# Interface mutations in a helical minibinder against a KTSC domain-containing protein

A protein surface that mixes hydrocarbon side chains with charged ones poses two problems at once: a binder must fit the nonpolar groups closely enough to displace water, and it must compensate any charges that it covers. The site considered here, on a KTSC domain-containing protein from Phyllobacteriaceae, was of this kind, with phenylalanine, leucine, isoleucine and proline lying among arginines and a glutamate.

Target sequence: MPAPLPQRAPRLRGAVPRIRRQPIRSTSIHEVGYDPDTRMLDVKFIGGGLYRYADVPPFLHEALLIAPSPGRFVNERIRGRFGCHRIG

Starting minibinder, 71 residues: MSLKERAEALLDEIIVAHFELKADPSDENREKLQRLKKEFLRTLTLLADEESAEAAERIHSRFMNFLEENQ

Modelled complex:
């Protein structure tokens, strides 16, 4: 099952600050970006949108980068636990 | 053992493994440190989910401070 399907998330209004993203080896996630100052985690899904998760602790971003299945990690550890906006 | 106690124990093991690797930079010691770091991050993730996100962040900060001081 593709990990995580985009949640129903409101679109973020106004100008959206950019976060540099890097590719990740995954069947469901194309790129991941993280800003430790604002604790925002961006996840761009393969074939899907770009979502921003708020207040994500730095260690969870580190754990995502080394997860055996990054898509499953987002679904099990991020989705539904952190505020989420669609930004693309 | 609680997830917090396990995370703290893993940090102690990482500190020891760090200095073991510094003293003997072998593939075996490098792999040991890598395994401990992965288990540590996994344990922090579980701790944050199941017991205390605050404790997970605090223990992670101790790890990052250690790395900064002992590059």

All structures and effects on binding described here were computed rather than measured. Each mutant was made from, and compared with, the best design up to that point, termed the template.

## Binder positions 45, 49 and 57

The first mutant, T45V+D49Y, replaced two polar residues on binder helix 2. Neither Thr45 nor Asp49 could be assigned contacts, because the starting design had no reliable placement on the target. The pair was expected to enhance affinity greatly, and this mutant became the template. Val45 packed against target Phe59, Leu60, Phe73 and Arg77, while Tyr49 lay against target Leu60, Arg77 and Arg81 and hydrogen-bonded to the Arg77 backbone. The added nonpolar surface probably anchored the helix, although the benefit could not be divided between the two mutations.

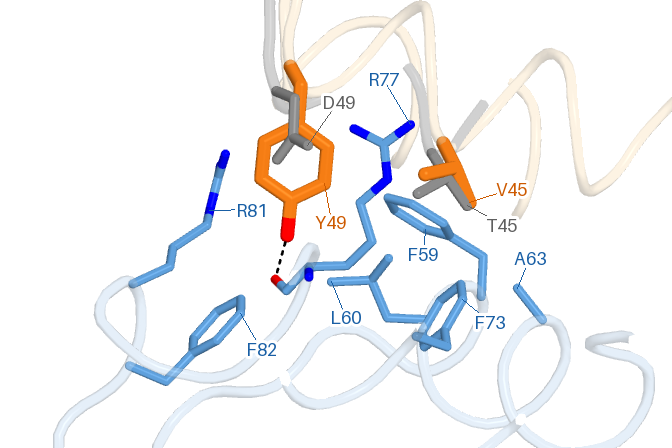
T45V+D49Y near target Phe59, Leu60, Phe73, Arg77 and Arg81, with old side chains in gray, new ones in orange and target residues in blue. Each close-up shows one of several predicted models, with close polar atoms joined by dashes; the text goes by what most predictions agree on, which may be fewer bonds.

E57D shortened binder Glu57, a helix 3 residue that formed a salt bridge with target Arg39 and rested on target Pro57 and Phe59. A large reduction in affinity was expected. Asp57 kept the salt bridge but lost the packing, and target Phe59 now touched binder Leu41 in place of Val45. The extra methylene of glutamate apparently supplied a fit that charge alone could not.

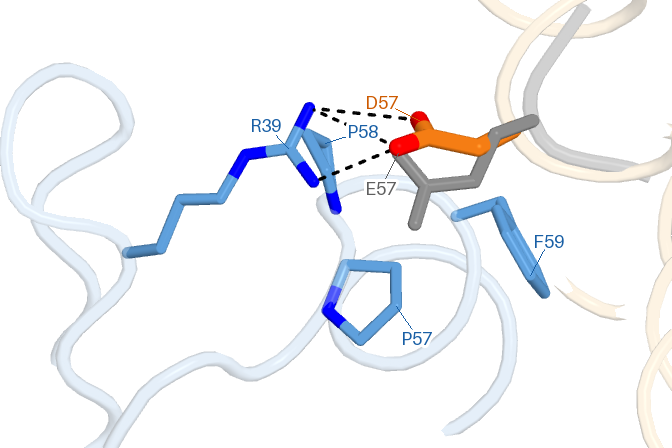
E57D beside target Arg39, Pro57 and Phe59.

Y49E put an acid in place of binder Tyr49, which contacted target Leu60, Arg77 and Arg81. This mutation was expected to reduce affinity. Glu49 packed against target Arg77 and formed a salt bridge with it, but gave up the other two residues and the backbone hydrogen bond. The ion pair seemed a poor exchange for the broader reach of the phenol.

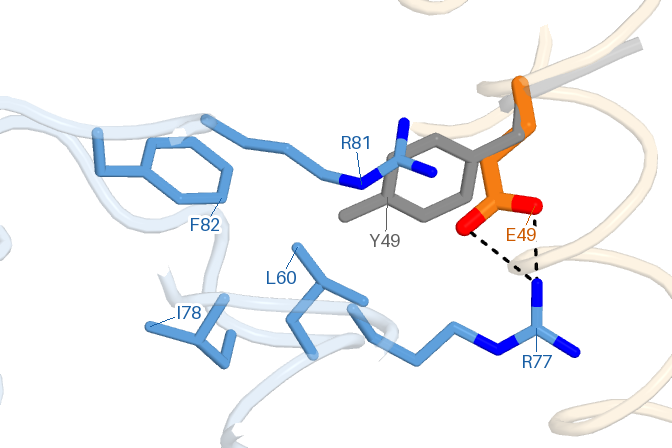
Y49E among target Leu60, Arg77 and Arg81.

In Y49H, the same tyrosine, with its packing and its hydrogen bond to the target backbone, was exchanged for a smaller, more polar ring. Affinity was expected to fall. His49 made only a hydrogen bond to target Arg81, suggesting that an imidazole could not cover the surface between target Leu60 and the arginines.

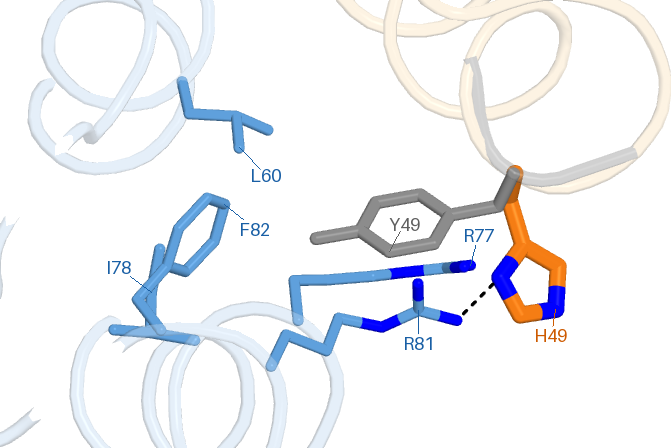
Y49H with target Leu60, Arg77 and Arg81.

## Binder positions 49 and 64

Y49H+M64E combined that replacement of Tyr49, the partner of target Leu60, Arg77 and Arg81, with a mutation of binder Met64, which only grazed target Glu62 from helix 3. The double mutant was expected to have reduced affinity. His49 again hydrogen-bonded to target Arg81, Glu64 brought a negative charge close to target Glu62, and binder His60 lost its packing against that glutamate. Repulsion was plausible, but its cost was unclear because Y49H was already unfavorable alone.

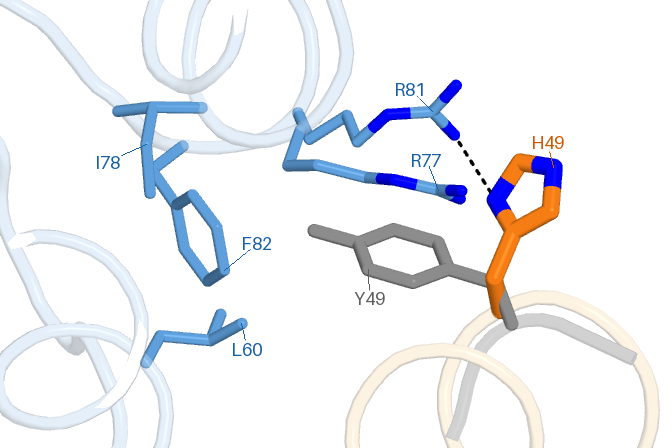
The Y49H mutation of Y49H+M64E, near target Leu60, Arg77 and Arg81.

M64K placed a positive charge where binder Met64 made its marginal contact with target Glu62. It was expected to enhance affinity and was carried forward, giving the template T45V+D49Y+M64K. Lys64 formed a salt bridge with target Glu62. The long, flexible amine probably suited this acidic neighbor better than a neutral thioether did.

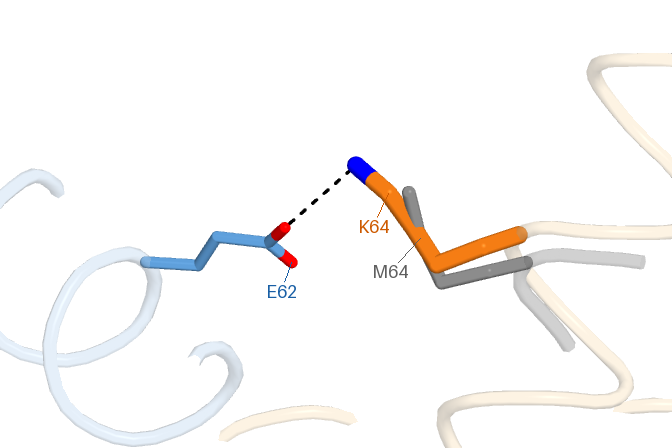
M64K opposite target Glu62.

## The helix 2 face and neighboring Glu57

K38L substituted leucine for binder Lys38, which leaned on target Ile66. The expected effect was a sharp reduction in affinity. Leu38 still touched target Ile66, but binder Val45 lost contact with target Phe73. A small shift of helix 2 may have been responsible, although the contacts did not fully explain so large an effect.

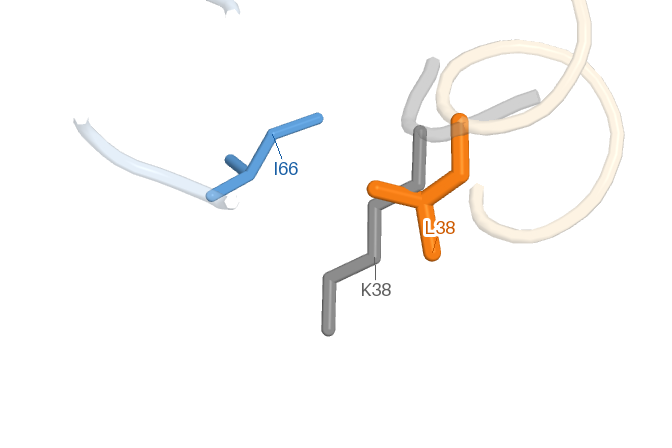
K38L next to target Ile66.

V45A trimmed binder Val45, which sat among target Phe59, Leu60, Phe73 and Arg77. This was expected to reduce affinity greatly, and the binder could no longer be placed with confidence. A lone methyl side chain was presumably too small to fill the space among those residues.

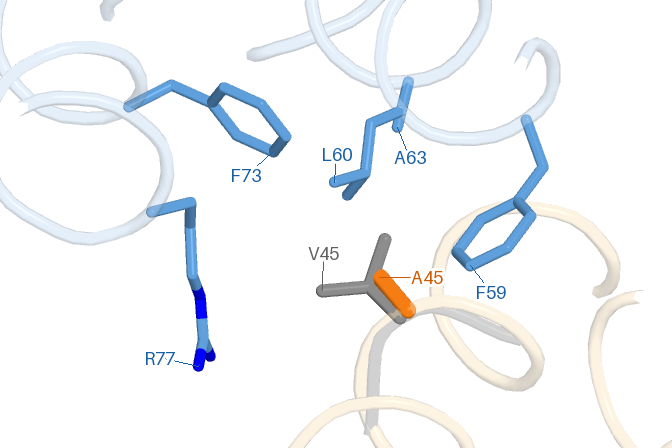
V45A laid onto the template's pose, with target Phe59, Leu60, Phe73 and Arg77.

L44F+E57D altered two binder residues that touched target Phe59: Leu44, and Glu57, which also engaged target Arg39 and Pro57. Together they were expected to reduce affinity severely. No dependable binding mode emerged. The larger ring may have crowded target Phe59, but E57D had been damaging by itself, so the role of L44F remained unresolved.

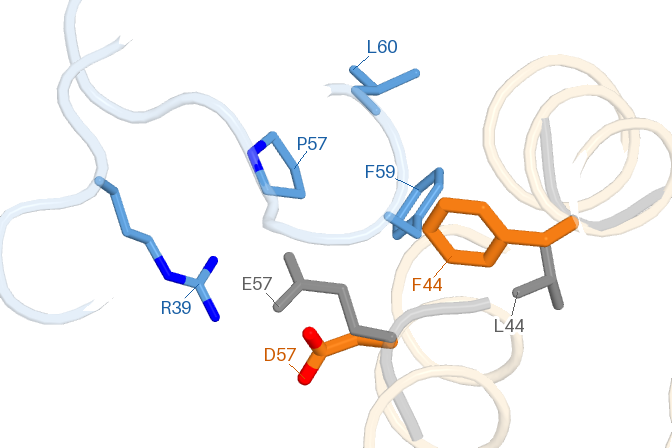
L44F+E57D superimposed on the template's pose, with target Arg39, Pro57, Phe59 and Leu60.

V45F introduced an aromatic ring where binder Val45 met target Phe59, Leu60, Phe73 and Arg77. Affinity was expected to drop steeply, and the orientation of the binder became uncertain. Taken with V45A, this suggested a size requirement, with alanine too small and phenylalanine too bulky.

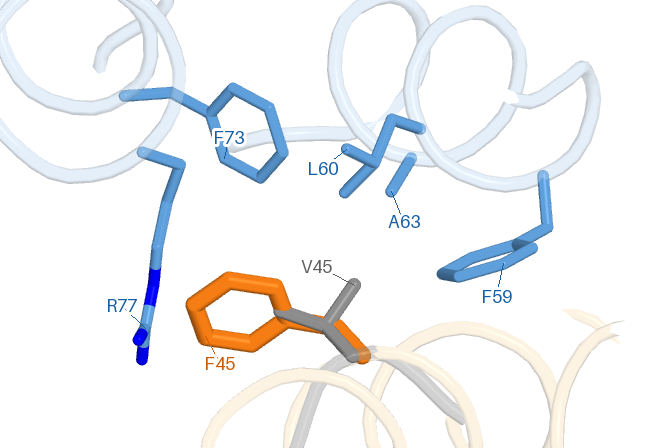
V45F overlaid on the template's pose, among target Phe59, Leu60, Ala63 and Phe73.

V45W+Y49W installed tryptophan at both Val45 and Tyr49 of the binder, which between them covered target Phe59, Leu60, Phe73, Arg77 and Arg81. A large loss of affinity was expected. The modelled complex was too uncertain for contacts to be assigned. Excess bulk at position 45 would agree with V45F, though the simultaneous loss of the tyrosine could also have contributed.

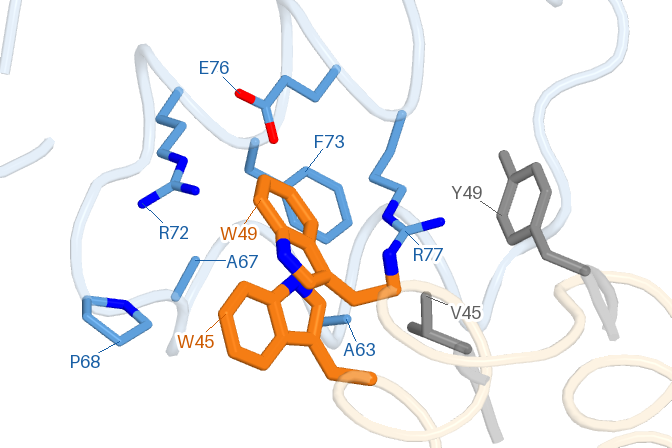
V45W+Y49W with target Ala63, Arg72, Phe73 and Arg77.

E57D was then made alone in the template containing Lys64, where binder Glu57 still contacted target Arg39, Pro57 and Phe59. It was expected to reduce affinity here too. As before, Asp57 retained only the salt bridge, and target Phe59 traded binder Val45 for Leu41. The recurrence supported the idea that side-chain length on helix 3 influenced packing on helix 2.

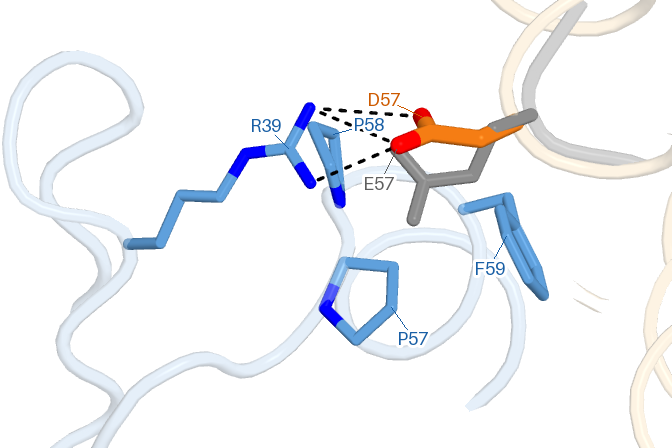
E57D near target Arg39, Pro57, Pro58 and Phe59.

Y49E was also repeated in this template, removing the ring that lay against target Leu60, Arg77 and Arg81. Lower affinity was again expected. Glu49 packed and paired with target Arg77 alone, while binder Lys64 gained packing against target Glu62. Those interactions apparently did not make up for the tyrosine.

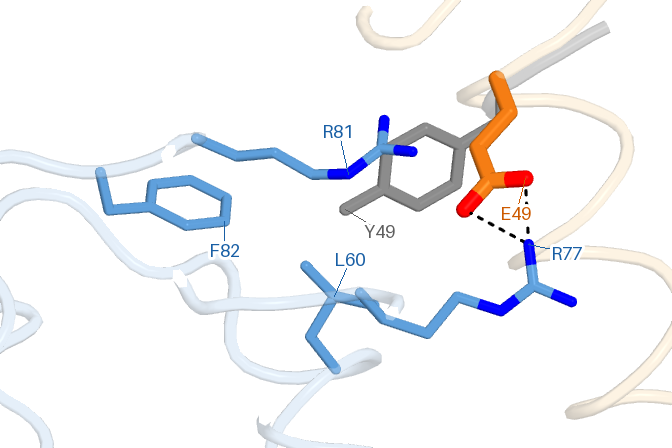
Y49E beside target Leu60, Arg77, Arg81 and Phe82.

## Along helix 3 and on helix 1

A56L+F63T enlarged binder Ala56, which packed against target Phe59, and shrank binder Phe63, which brushed target Glu62. The combination was expected to reduce affinity greatly. The binder adopted a different pose, in which neither new residue held a consistent contact. Leucine may not have fitted beside target Phe59, but this mutant could not separate the two mutations.

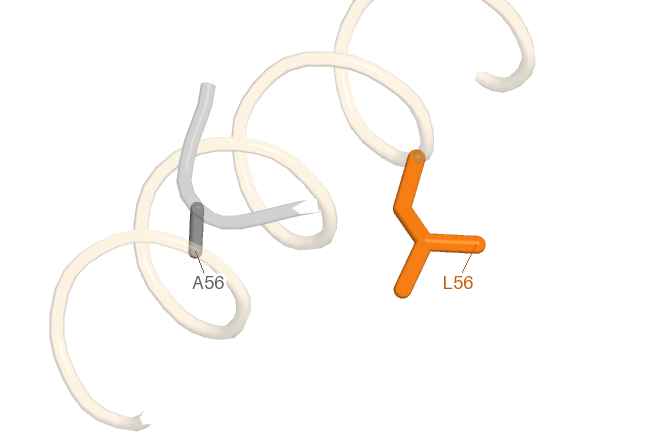
The A56L mutation of A56L+F63T, with the template binder laid onto the new pose and no target residue near enough to draw.

F19M+E54A changed binder Phe19 on helix 1 and Glu54 on helix 3, neither of which had a persistent partner on the target. The mutant was expected to lose affinity. Met19 and Ala54 likewise made no lasting contact, so the interface offered no explanation; an effect on the binder's own fold was possible.

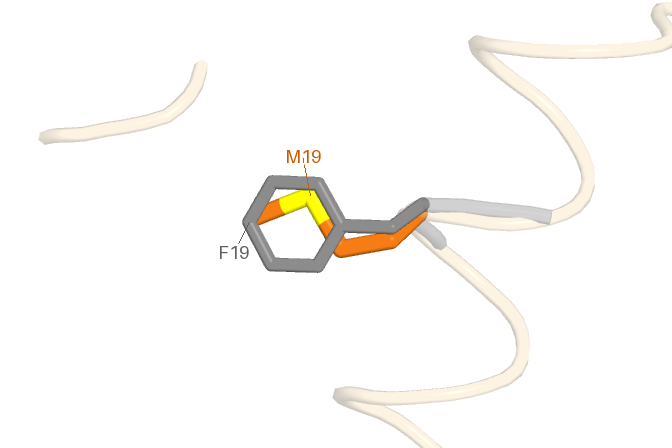
The F19M mutation of F19M+E54A, with no target residue close enough to be shown.

F63T alone replaced binder Phe63, at the fringe of target Glu62, with a small polar residue. A large reduction in affinity was expected. Thr63 had no stable target contact, but losing so light a touch hardly explained the result. Phenylalanine may have supported the helical bundle, or β-branched threonine may have weakened helix 3. Because this mutation was severe by itself, the earlier double mutant did not establish that A56L was harmful.

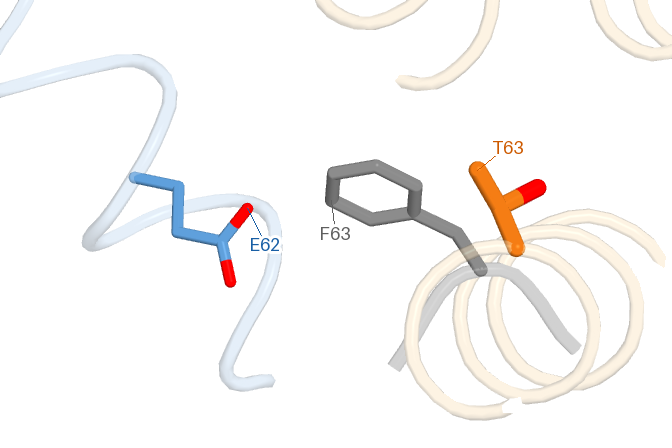
F63T near target Glu62.

A53M lengthened binder Ala53, a helix 3 residue without a regular target contact. The mutation was expected to enhance affinity and was retained. Met53 reached target Phe59, and its flexible nonpolar chain probably buried more of that ring by fitting around the binder residues already there.

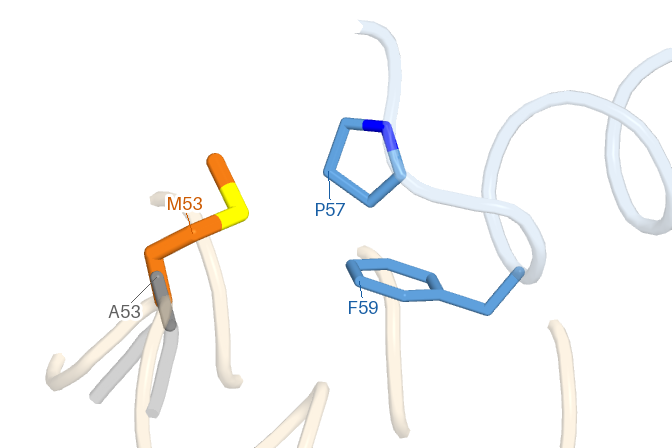
A53M beside target Pro57 and Phe59.

## The assembled interface

The best design overall was T45V+D49Y+A53M+M64K. Its interface was predicted with confidence, and its mutations together were expected to enhance affinity greatly over the starting design.

Final sequence: MSLKERAEALLDEIIVAHFELKADPSDENREKLQRLKKEFLRTLVLLAYEESMEAAERIHSRFKNFLEENQ

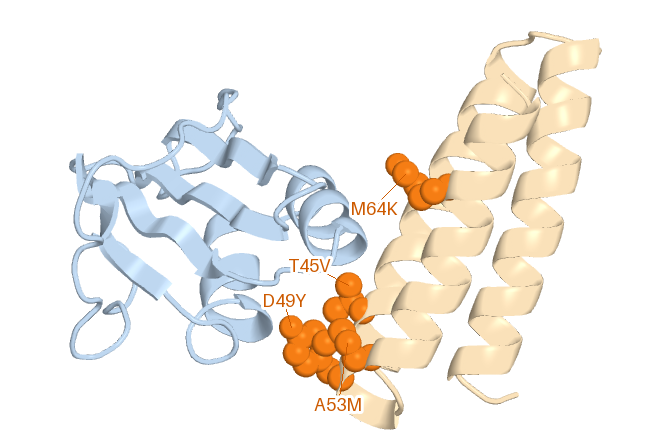
The whole final complex, with the target in pale blue, the binder in pale orange and the side chains that differ from the start as orange spheres.

The predictions favored a closely fitted nonpolar center around target Phe59, which was enclosed by binder Leu44, Val45, Ala48, Met53, Ala56, Glu57 and His60. Binder position 45 called for a compact, branched hydrophobe that also reached target Leu60, Phe73 and Arg77, and position 53 benefited from a long, flexible one. At position 49 they preferred tyrosine, which combined packing on target Leu60, Arg77 and Arg81 with a backbone hydrogen bond.

Around that center, the predictions favored long side chains of complementary charge: binder Glu57 for target Arg39, and binder Lys64 for target Glu62, which also hydrogen-bonded to binder His60. Binder Lys38 and Leu41 covered target Ile66. The predictions argued against alanine or a large aromatic at binder position 45, glutamate or histidine at 49, aspartate at 57 and leucine at 38. They also favored keeping binder Phe63, even though it scarcely met the target.